# Designing an antibody Fv against the glutaredoxin domain of CG31559

The target was the glutaredoxin domain of Glutaredoxin domain-containing cysteine-rich protein CG31559, from Drosophila melanogaster.

Target sequence: NAKNFKEKDLGKVVLYTTSMGIIRETYTKCANVKQILRTLLVKFEERDVFMSVEYQAEMRQRMQSGQVRVPQLYVEGQHIGDAETVERMNESGELRQLLKPYKSMA

Starting Fv, numbered sequentially along each chain: VH: QVQLVQSGAEVKKPGASVKVSCKASGYTFTDYLMHWVRQAPGQGLEWMGRIQIILGITKYAPRLQDRVTMTRDTSTSTVYMELSSLRSEDTAVYYCARIPGYDADDDYWGQGTTVTVSS VL: DVVMTQSPLSLPVTLGQPASISCKSSQSLLDSNGNNELNWFQQRPGQSPRRLIYEASNRASGVPDRFSGSGSGTDFTLKISRVEAEDVGVYYCMQYSALSLTFGQGTRLEIK

Here is the predicted structure of the unmutated complex.
């Protein structure tokens, strides 16, 4: 349930993604968000929904939706948003501020 | 200059609660986690927990999880630590601390708040 | 919880002589980049702690070069090459590899 996921994800930045995609737009959005996070030097865990039925079920449960939509960014179990949200926060500087505690490289 | 200024000493009876404040200045409050660490008389340091300022998300030491609450007020740049169901073993100096993760930024500690629990 | 064990717990030293403090963790503190997630703190009498060493071996700002940290994985050492009177205090290692941070028991350094 959603409470168990929040506890399991404490201390983590989690990105639900796809490494493969029938829909090219979805793959490109995931790649763009990954690039943003890497540019900010954020340590994050990728959960590839294409490669894992378990992650697909997890996403449906967390989003309370029958659709699995990626990318989705979570910080310490709290849902931050999809690609549009992440890109907007990056442009405004809000993402850098939010993610500063989770930088992993000097 | 970075400063962490804590509220004054407290004397409490067993079973009561205490709430210690820590006011931050001289840096962007929302950029860092805030930790709480306590030290009983003549003893070592014990990590109590920390709070992520932007989201308000906390992690507490398992020994204290049922009794500790950490909150923050971004409008006053203040973090609070509340410890309930006090016991004599909770007598300690309580510190707030900005301890950086992976970068070379300096750590900063509050001056400490003495909490004495006695019958 | 990750258990941090320091030795010795009491360390009397003659001024000008070297001092060495051991810290052992119950599990590896290496991250995926090969960095050791271990700090050393100094607490002088009556003062708040201050960080001396981060990532096992890097001196924090303003820390004299007579302090050095070494070790990797589970075994770490803090060395003071020539102890000065101002070094009196308690020294703690702390791991931040796990989400719950833990300190060693402390090593009290005293001048004989």
């Amino acid at each position: 349930n959603a409470k168990n996921f929040k506890e399991k994800d404490l201390g983590k930045v989690v990105l639900y993604t796809t490494s493969m995609g029938i829909i090219r737009e979805t793959y490109t959005k995931c790649a763009n968000v990954k690039q943003i996070l890497r540019t900010l030097l954020v340590k994050f865990e990728e959960r590839d929904v294409f490669m894992s039925v378990e992650y697909q079920a997890e996403m449906r449960q967390r989003m309370q939706s029958g659709q699995v939509r990626v990318p989705q960014l979570y910080v310490e179990g709290q849902h931050i948003g999809d690609a549009e949200t992440v890109e907007r926060m990056n442009e405004s500087g809000e993402l850098r501020q939010l993610l500063k505690p989770y930088k992993s490289m000097a | 200059q970075v400063q962490l200024v804590q509220s004054g000493a407290e004397v409490k009876k067993p079973g009561a609660s205490v709430k210690v404040s820590c006011k931050a200045s001289g840096y962007t409050f929302t950029d860092y986690l805030m930790h709480w660490v306590r030290q009983a008389p003549g003893q070592g340091l014990e990590w109590m927990g920390r709070i992520q300022i932007i989201l308000g998300i906390t992690k507490y030491a398992p020994r204290l999880q049922d009794r500790v609450t950490m909150t923050r007020d971004t409008s006053t740049s203040t973090v609070y630590m509340e410890l309930s169901s006090l016991r004599s073993e909770d007598t300690a100096v309580y510190y707030c601390a900005r301890i950086p993760g992976y970068d070379a930024d300096d750590d900063y500690w509050g001056q400490g708040t003495t909490v004495t629990v006695s019958s | 919880d990750v258990v941090m064990t320091q030795s010795p717990l009491s360390l009397p030293v003659t001024l000008g002589q070297p001092a060495s403090i051991s810290c052992k963790s119950s599990q590896s503190l290496l991250d995926s980049n090969g960095n050791n997630e271990l700090n050393w703190f100094q607490q002088r009498p009556g003062q708040s702690p201050r960080r001396l060493i981060y990532e096992a071996s890097n001196r924090a700002s303003g820390v004299p070069d007579r302090f050095s940290g070494s070790g990797s994985g589970t075994d770490f050492t803090l060395k003071i090459s020539r102890v000065e009177a101002e070094d009196v205090g308690v020294y703690y290692c702390m791991q931040y590899s796990a989400l719950s941070l833990t300190f060693g028991q402390g090593t009290r350094l005293e001048i004989k």

All the structures and binding outcomes here came from computation, and none was measured.

## VH Leu33Thr + Ile57His, with VL Asn33Ile + Leu99Trp

Predicted affinity fell sharply with these four changes, compared with the starting design, our first template. In that template, VH Leu33 lay against target Pro101, VH Ile57 against target Glu76 and VL Leu99 against target Leu10, while VL Asn33 grazed target Ser104. The variant could not be placed reliably, so its contacts were unknown. Replacing three aliphatic contact residues at once may have spoiled the fit.

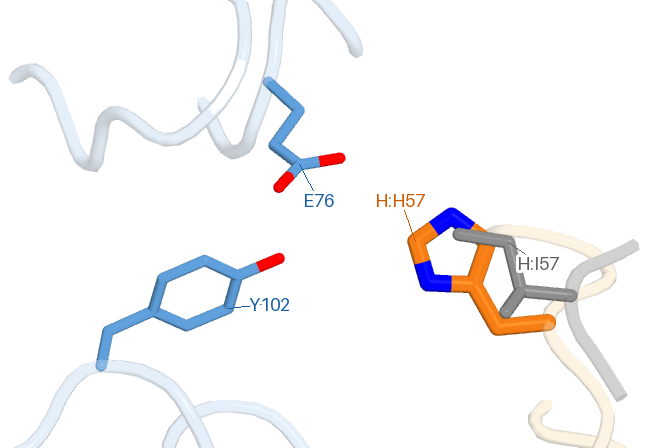
VH Ile57His near target Glu76 and Tyr102, with the old binder laid onto the new pose, the old side chain gray, the new one orange and target residues blue. Each close-up shows one of several predicted models, with close polar atoms joined by dashes; some don't hold up in repeat predictions, and the text doesn't count them.

## VH Arg50Gln + Ile54Ser + Tyr102Leu

This variant was predicted to bind far more weakly. VH Arg50 had formed a salt bridge with target Glu76, VH Ile54 had covered target Gln97 and Leu98, and VH Tyr102 had met target Lys103 and Ser104. A charge, a hydrophobic side chain and an aromatic ring went together, and no dependable structure showed which mattered.

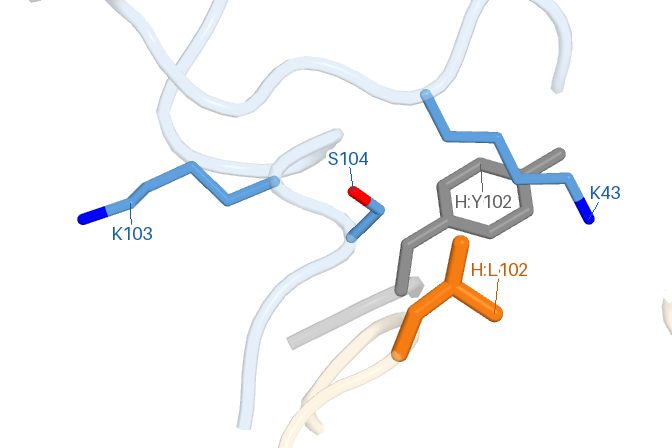
VH Tyr102Leu near target Lys43, Lys103 and Ser104, with the old binder overlaid on the new pose.

## VH Leu55Met + Tyr102Thr

The calculation disfavored this pair. VH Leu55, in CDR-H2, had rested on a hydrophobic patch formed by target Val75 and Leu98. Methionine is also hydrophobic but more flexible, and threonine offers much less surface than the tyrosine that had reached target Lys103 and Ser104. Either could have loosened the packing, though the new arrangement was uncertain.

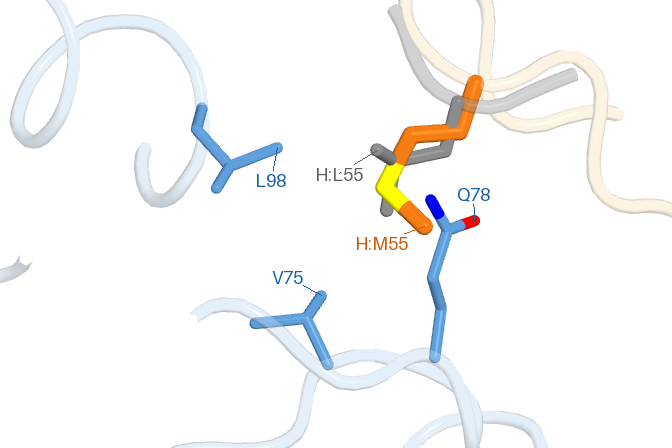
VH Leu55Met beside target Val75, Gln78 and Leu98.

## VH Ile54Leu + Ile99Leu + Gly101Leu, with VL Glu37Tyr

Here predicted affinity decreased greatly. Of the four original residues, only VH Ile54 had steady partners, target Gln97 and Leu98. Extra bulk at VH 101 or VL 37 might have reshaped the loops, but there was no trustworthy model of the complex, and the contacts did not explain the loss.

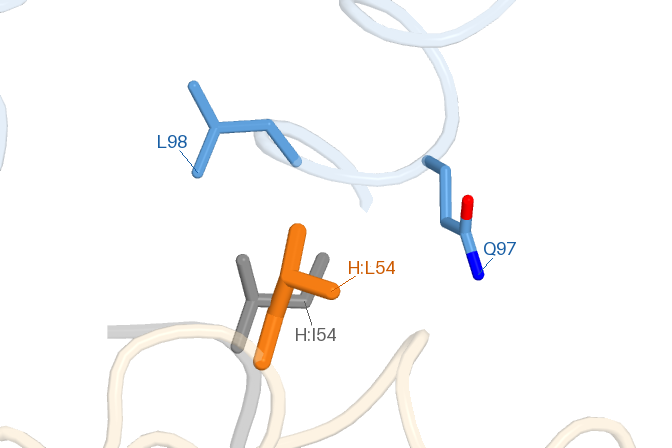
VH Ile54Leu beside target Gln97 and Leu98.

## VH Gln52Lys + Ile54Phe + Leu55Asn

These three CDR-H2 changes were strongly disfavored by the calculation. VH Gln52 had lightly touched target Glu76, Leu98 and Tyr102, and VH Ile54 and Leu55 had both leaned on target Leu98. The variant's placement was unresolved. Bringing a charge and a polar amide toward that leucine was a plausible cost, since both are expensive to remove from water.

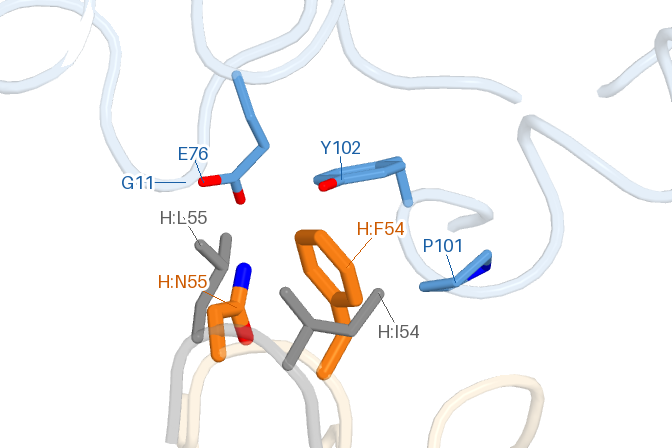
VH Ile54Phe + Leu55Asn with target Gly11, Glu76, Pro101 and Tyr102, the old binder overlaid on the new pose.

## VH Asp31Tyr + Arg50Gln + Thr58Ile, with VL Leu99His

Predicted affinity stayed about level, and the template was kept. Salt bridges from VH 31 to target Lys100 and from VH 50 to target Glu76 disappeared, and VH 58 and VL 99 lost touch with target Leu10. In exchange, VH Tyr31 lay against target Gln97 and Lys100, while VH Gln52, Ile57 and Lys59 gained packing on target Glu76, Gln78 and Leu10, respectively. That added packing may have offset the lost charge pairs.

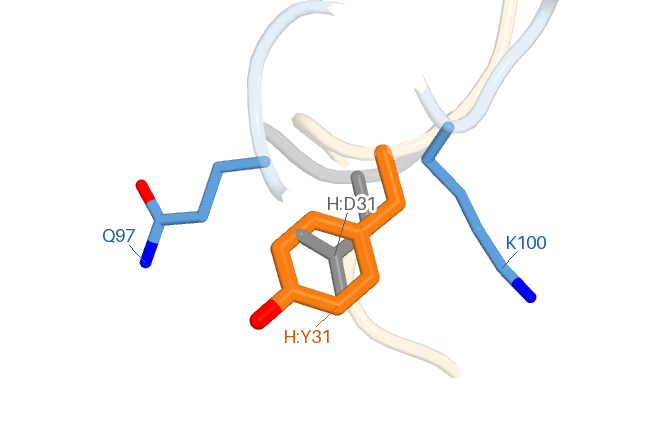
VH Asp31Tyr beside target Gln97 and Lys100.

## VH Asp31Leu + Leu55His + Tyr102Gln, with VL Asp31Glu

Much weaker binding was predicted for this combination. It removed the VH Asp31 salt bridge to target Lys100, put a polar ring where VH Leu55 had met target Val75 and Leu98, and took away the tyrosine beside target Lys103 and Ser104. VL Asp31 had only brushed target Lys43. Without a reliable pose, these effects could not be separated.

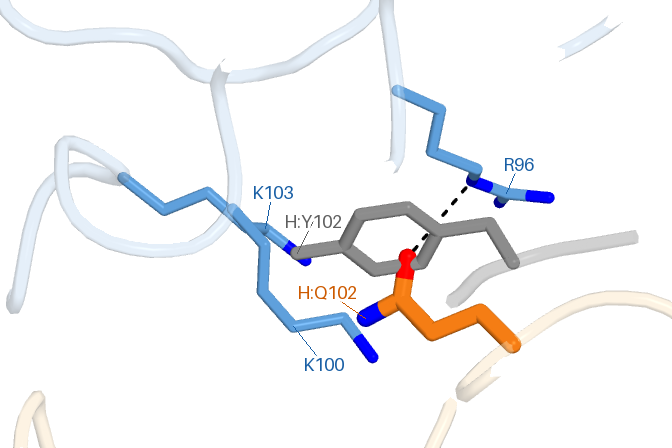
VH Tyr102Gln with target Arg96, Lys100 and Lys103, the old binder overlaid on the new pose.

## VH Asp31Ser + Leu33Phe, with VL Ser32Asp

Predicted affinity increased greatly, and this variant became the template. Where VH Leu33 had reached only target Pro101, the phenylalanine covered both Pro101 and Tyr102. Aromatic rings pack well against proline and other rings, so this was an attractive explanation, although the change was never tested alone.

VH Ser31 gave up the salt bridge to target Lys100 but stayed against that residue, and VH Gln52 gained a hydrogen bond to the backbone of target Leu98. At VL 32, a faint contact with target Lys43 was lost.

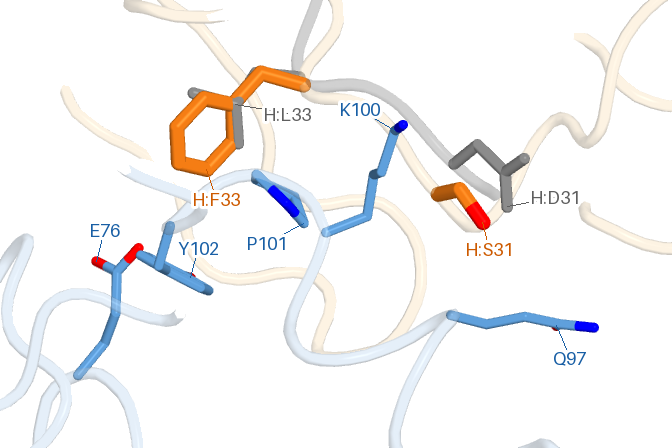
VH Asp31Ser + Leu33Phe among target Glu76, Gln97, Lys100, Pro101 and Tyr102.

## VH Tyr102Lys + Asp105Glu, with VL Asn33Asp

The calculation found little difference from the new template, which stayed in place. VH 102 traded target Ser104 for Met105, bringing its new positive charge close to target Lys43. VH Glu105 preserved a salt bridge with target Lys100, VL Asp33 met target Ala106, and VL Asp32 now paired with target Lys43. Attraction and repulsion may have roughly cancelled.

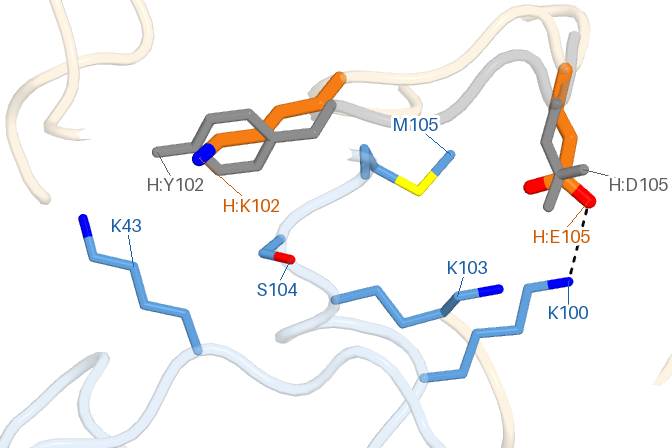
VH Tyr102Lys + Asp105Glu with target Lys43, Lys100, Lys103, Ser104 and Met105.

## VH Phe33Ile + Gln52Glu + Ile54Leu, with VL Ser97Pro

This variant was predicted to bind about as tightly as the template and was not adopted. VH Ile33 kept target Pro101 but lost Tyr102, VH Glu52 lacked the hydrogen bond to target Leu98, and VH Leu54 held only that leucine. VL Pro97, like the serine, had no steady partner. Compensation may have come from VH Tyr102, which gained packing on target Lys43 and Tyr102 and a backbone hydrogen bond with target Met105.

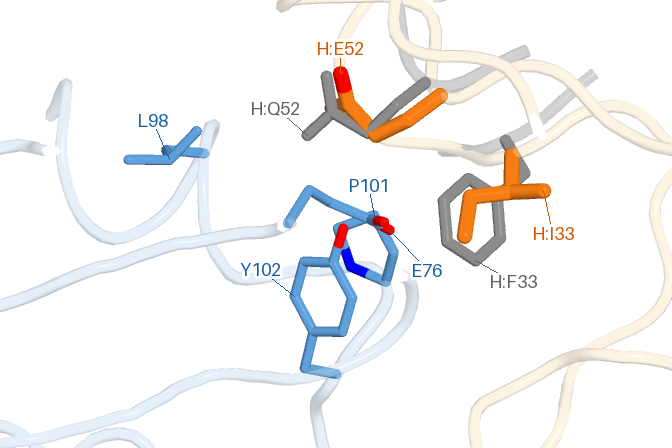
VH Phe33Ile + Gln52Glu with target Glu76, Leu98, Pro101 and Tyr102.

## VH Leu55Thr + Lys59Met, with VL Asn35Leu

Predicted affinity barely moved, so the template stood. VH Thr55 left target Val75 and Leu98 for Gln78. VH Met59 settled against target Leu10 as VL Leu99 let go of it, and VL Leu35 only skimmed target Ser104. New hydrogen bonds from VH Tyr102 to the backbone of target Ser104 and Met105 perhaps made up for the lost hydrophobic contact.

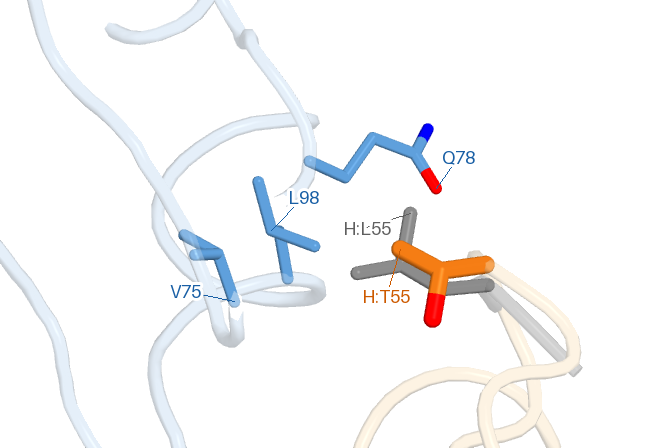
VH Leu55Thr beside target Val75, Gln78 and Leu98.

## VH Tyr102Lys, with VL Leu99Phe

This pair was predicted to bind more weakly. VH Tyr102 had rested on target Ser104, whereas the lysine scarcely reached target Lys103 and Met105. VL 99 shifted from target Leu10 to Gly11. Packing gained elsewhere, including VH Leu55 on target Ile80, apparently did not repay what was given up.

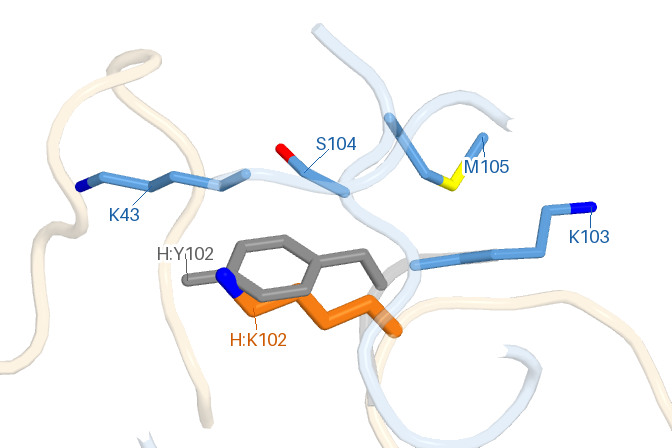
VH Tyr102Lys with target Lys43, Lys103, Ser104 and Met105.

## VH Ile54Gly + Asp105Glu

These changes were neither favored nor disfavored by the calculation and were left behind. Glycine erased the packing of VH 54 on target Gln97 and Leu98, while VH Glu105 kept the bridge to target Lys100. Hydrogen bonds were exchanged: VH Ser31 bonded to the backbone of target Gln97 as VH Thr30 released that residue, and VH Gln52 switched from target Leu98 to Tyr102. In this setting, a side chain at VH 54 seemed dispensable.

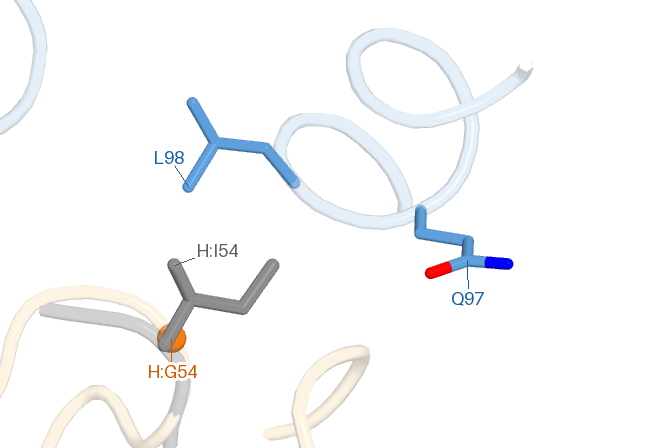
VH Ile54Gly beside target Gln97 and Leu98.

## VH Ile54Phe + Tyr102Lys, with VL Asn33Asp + Ala98Gly

Predicted affinity increased slightly, and all four changes entered the template. VH Phe54 retained target Gln97 and Leu98 and extended across the helical surface to Met89 and Glu94. VH Ser31 gained a hydrogen bond to the backbone of target Gln97.

VH Lys102 lost the tyrosine's contact with target Ser104 and sat near the like charge of target Lys43, which VL Asp33 just reached. VL Gly98 made no steady contact. The broader packing may have narrowly outweighed the repulsion.

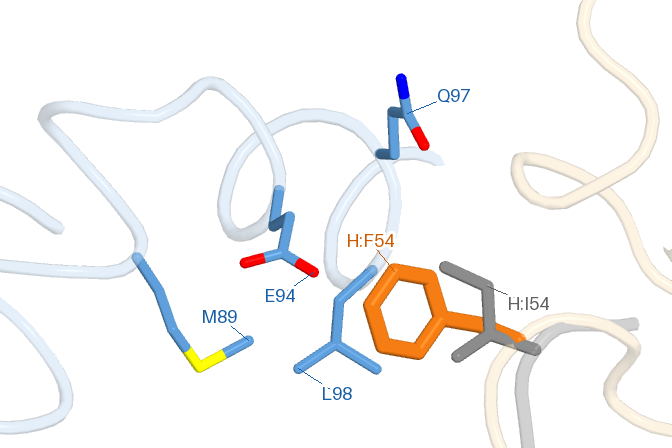
VH Ile54Phe with target Met89, Glu94, Gln97 and Leu98.

## VH Ser31Tyr + Tyr32Glu + Leu55Phe + Lys102Asp

A large decrease in predicted affinity followed. VH Ser31 had bonded to target Gln97, VH Tyr32 had lain against target Lys100, and VH Leu55 had fitted among target Val75, Ile80 and Leu98. Aspartate at VH 102 might have relieved the repulsion with target Lys43, but the complex could not be modelled with confidence. Crowding by the new rings, or loss of the ring at VH 32, may have dominated.

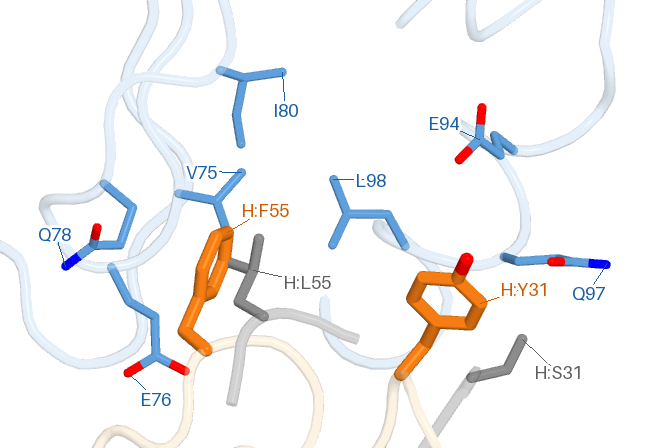
VH Leu55Phe + Ser31Tyr with target Val75, Glu76, Gln78, Ile80, Glu94, Gln97 and Leu98.

## VH Phe54Ile, with VL Asp32Ser + Leu99Phe

Predicted binding was essentially unchanged, and the template was retained. VH 54 gave up target Met89 and Glu94, and VH Ser31 lost its hydrogen bond to target Gln97. Meanwhile, VL Ser32 hydrogen-bonded to target Lys43, whose close approach to VH Lys102 vanished, and VL 99 exchanged target Leu10 for Gly11, Pro101 and Tyr102. Gains and losses appeared to balance.

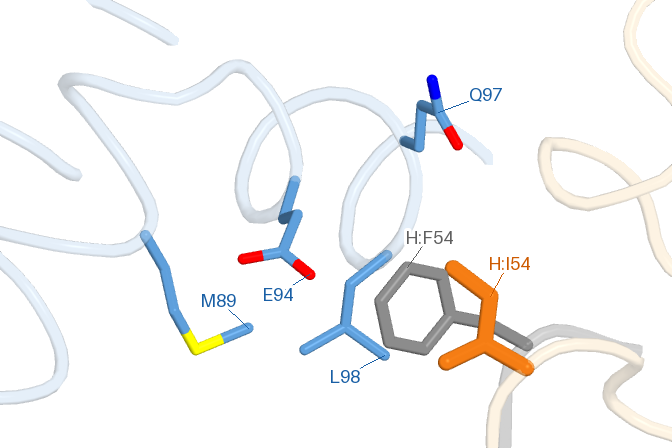
VH Phe54Ile with target Met89, Glu94, Gln97 and Leu98.

## VH Ala104Gly, with VL Leu99Phe

This variant was predicted to bind more tightly, and both changes were kept. VL Phe99 left the leucine's partner, target Leu10, to lie against target Gly11 and Tyr102. A glycine lets a flat ring approach closely, and a tyrosine offers it an aromatic neighbor.

VH 104 had no steady target contact before or after, though glycine may have let CDR-H3 adjust. Because VL Leu99Phe had also appeared in a disfavored variant and a neutral one, the gain could be assigned only to the pair.

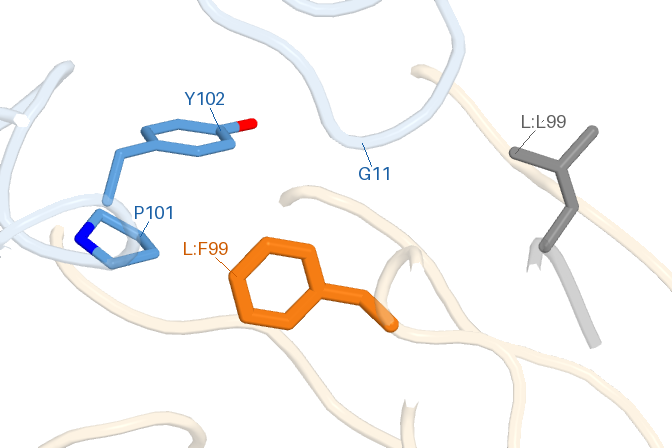
VL Leu99Phe with target Gly11, Pro101 and Tyr102, the old binder overlaid on the new pose.

## What the predictions favored for this target

That last variant was the best overall, predicted to bind far more tightly than the start. It carried VH Asp31Ser + Leu33Phe + Ile54Phe + Tyr102Lys + Ala104Gly and VL Ser32Asp + Asn33Asp + Ala98Gly + Leu99Phe.

Final Fv: VH: QVQLVQSGAEVKKPGASVKVSCKASGYTFTSYFMHWVRQAPGQGLEWMGRIQIFLGITKYAPRLQDRVTMTRDTSTSTVYMELSSLRSEDTAVYYCARIPGKDGDDDYWGQGTTVTVSS VL: DVVMTQSPLSLPVTLGQPASISCKSSQSLLDDDGNNELNWFQQRPGQSPRRLIYEASNRASGVPDRFSGSGSGTDFTLKISRVEAEDVGVYYCMQYSGFSLTFGQGTRLEIK

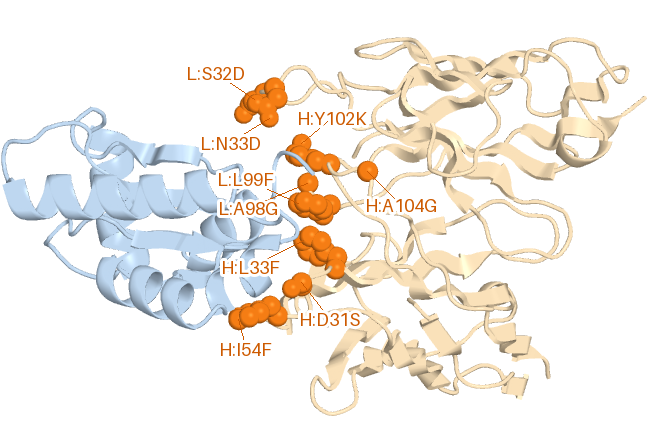
The whole final complex, with the target pale blue, the binder pale orange and side chains that differ from the start as orange spheres.

The predictions favored aromatic rings around target Tyr102: VH Phe33, which also covered target Pro101 and Glu76, and VL Phe99, which also met target Gly11. Next to them, hydrophobic VH Phe54 and Leu55 shared target Leu98 and reached target Gln97 and Val75, respectively. Every change came with others, so these preferences were inferences, and smaller residues at VH 33 and 54 were tolerated in some combinations.

Polar side chains completed the confidently modelled interface. VH Thr30 and Ser31 hydrogen-bonded to target Gln97, and VH Gln52 to target Tyr102. Opposite charges paired VH Arg50 with target Glu76 and VH Asp103 with target Lys100. VH Lys102 remained near target Lys43, a like-charge approach that was tolerated but never shown to help.

The predictions argued most consistently against disturbing VH Leu55. Variants with methionine, asparagine, histidine or phenylalanine there were all disfavored, and the one with threonine only broke even. Replacing several packing residues at once was also risky. The favored designs kept that leucine and added aromatic contact across the neighboring surface.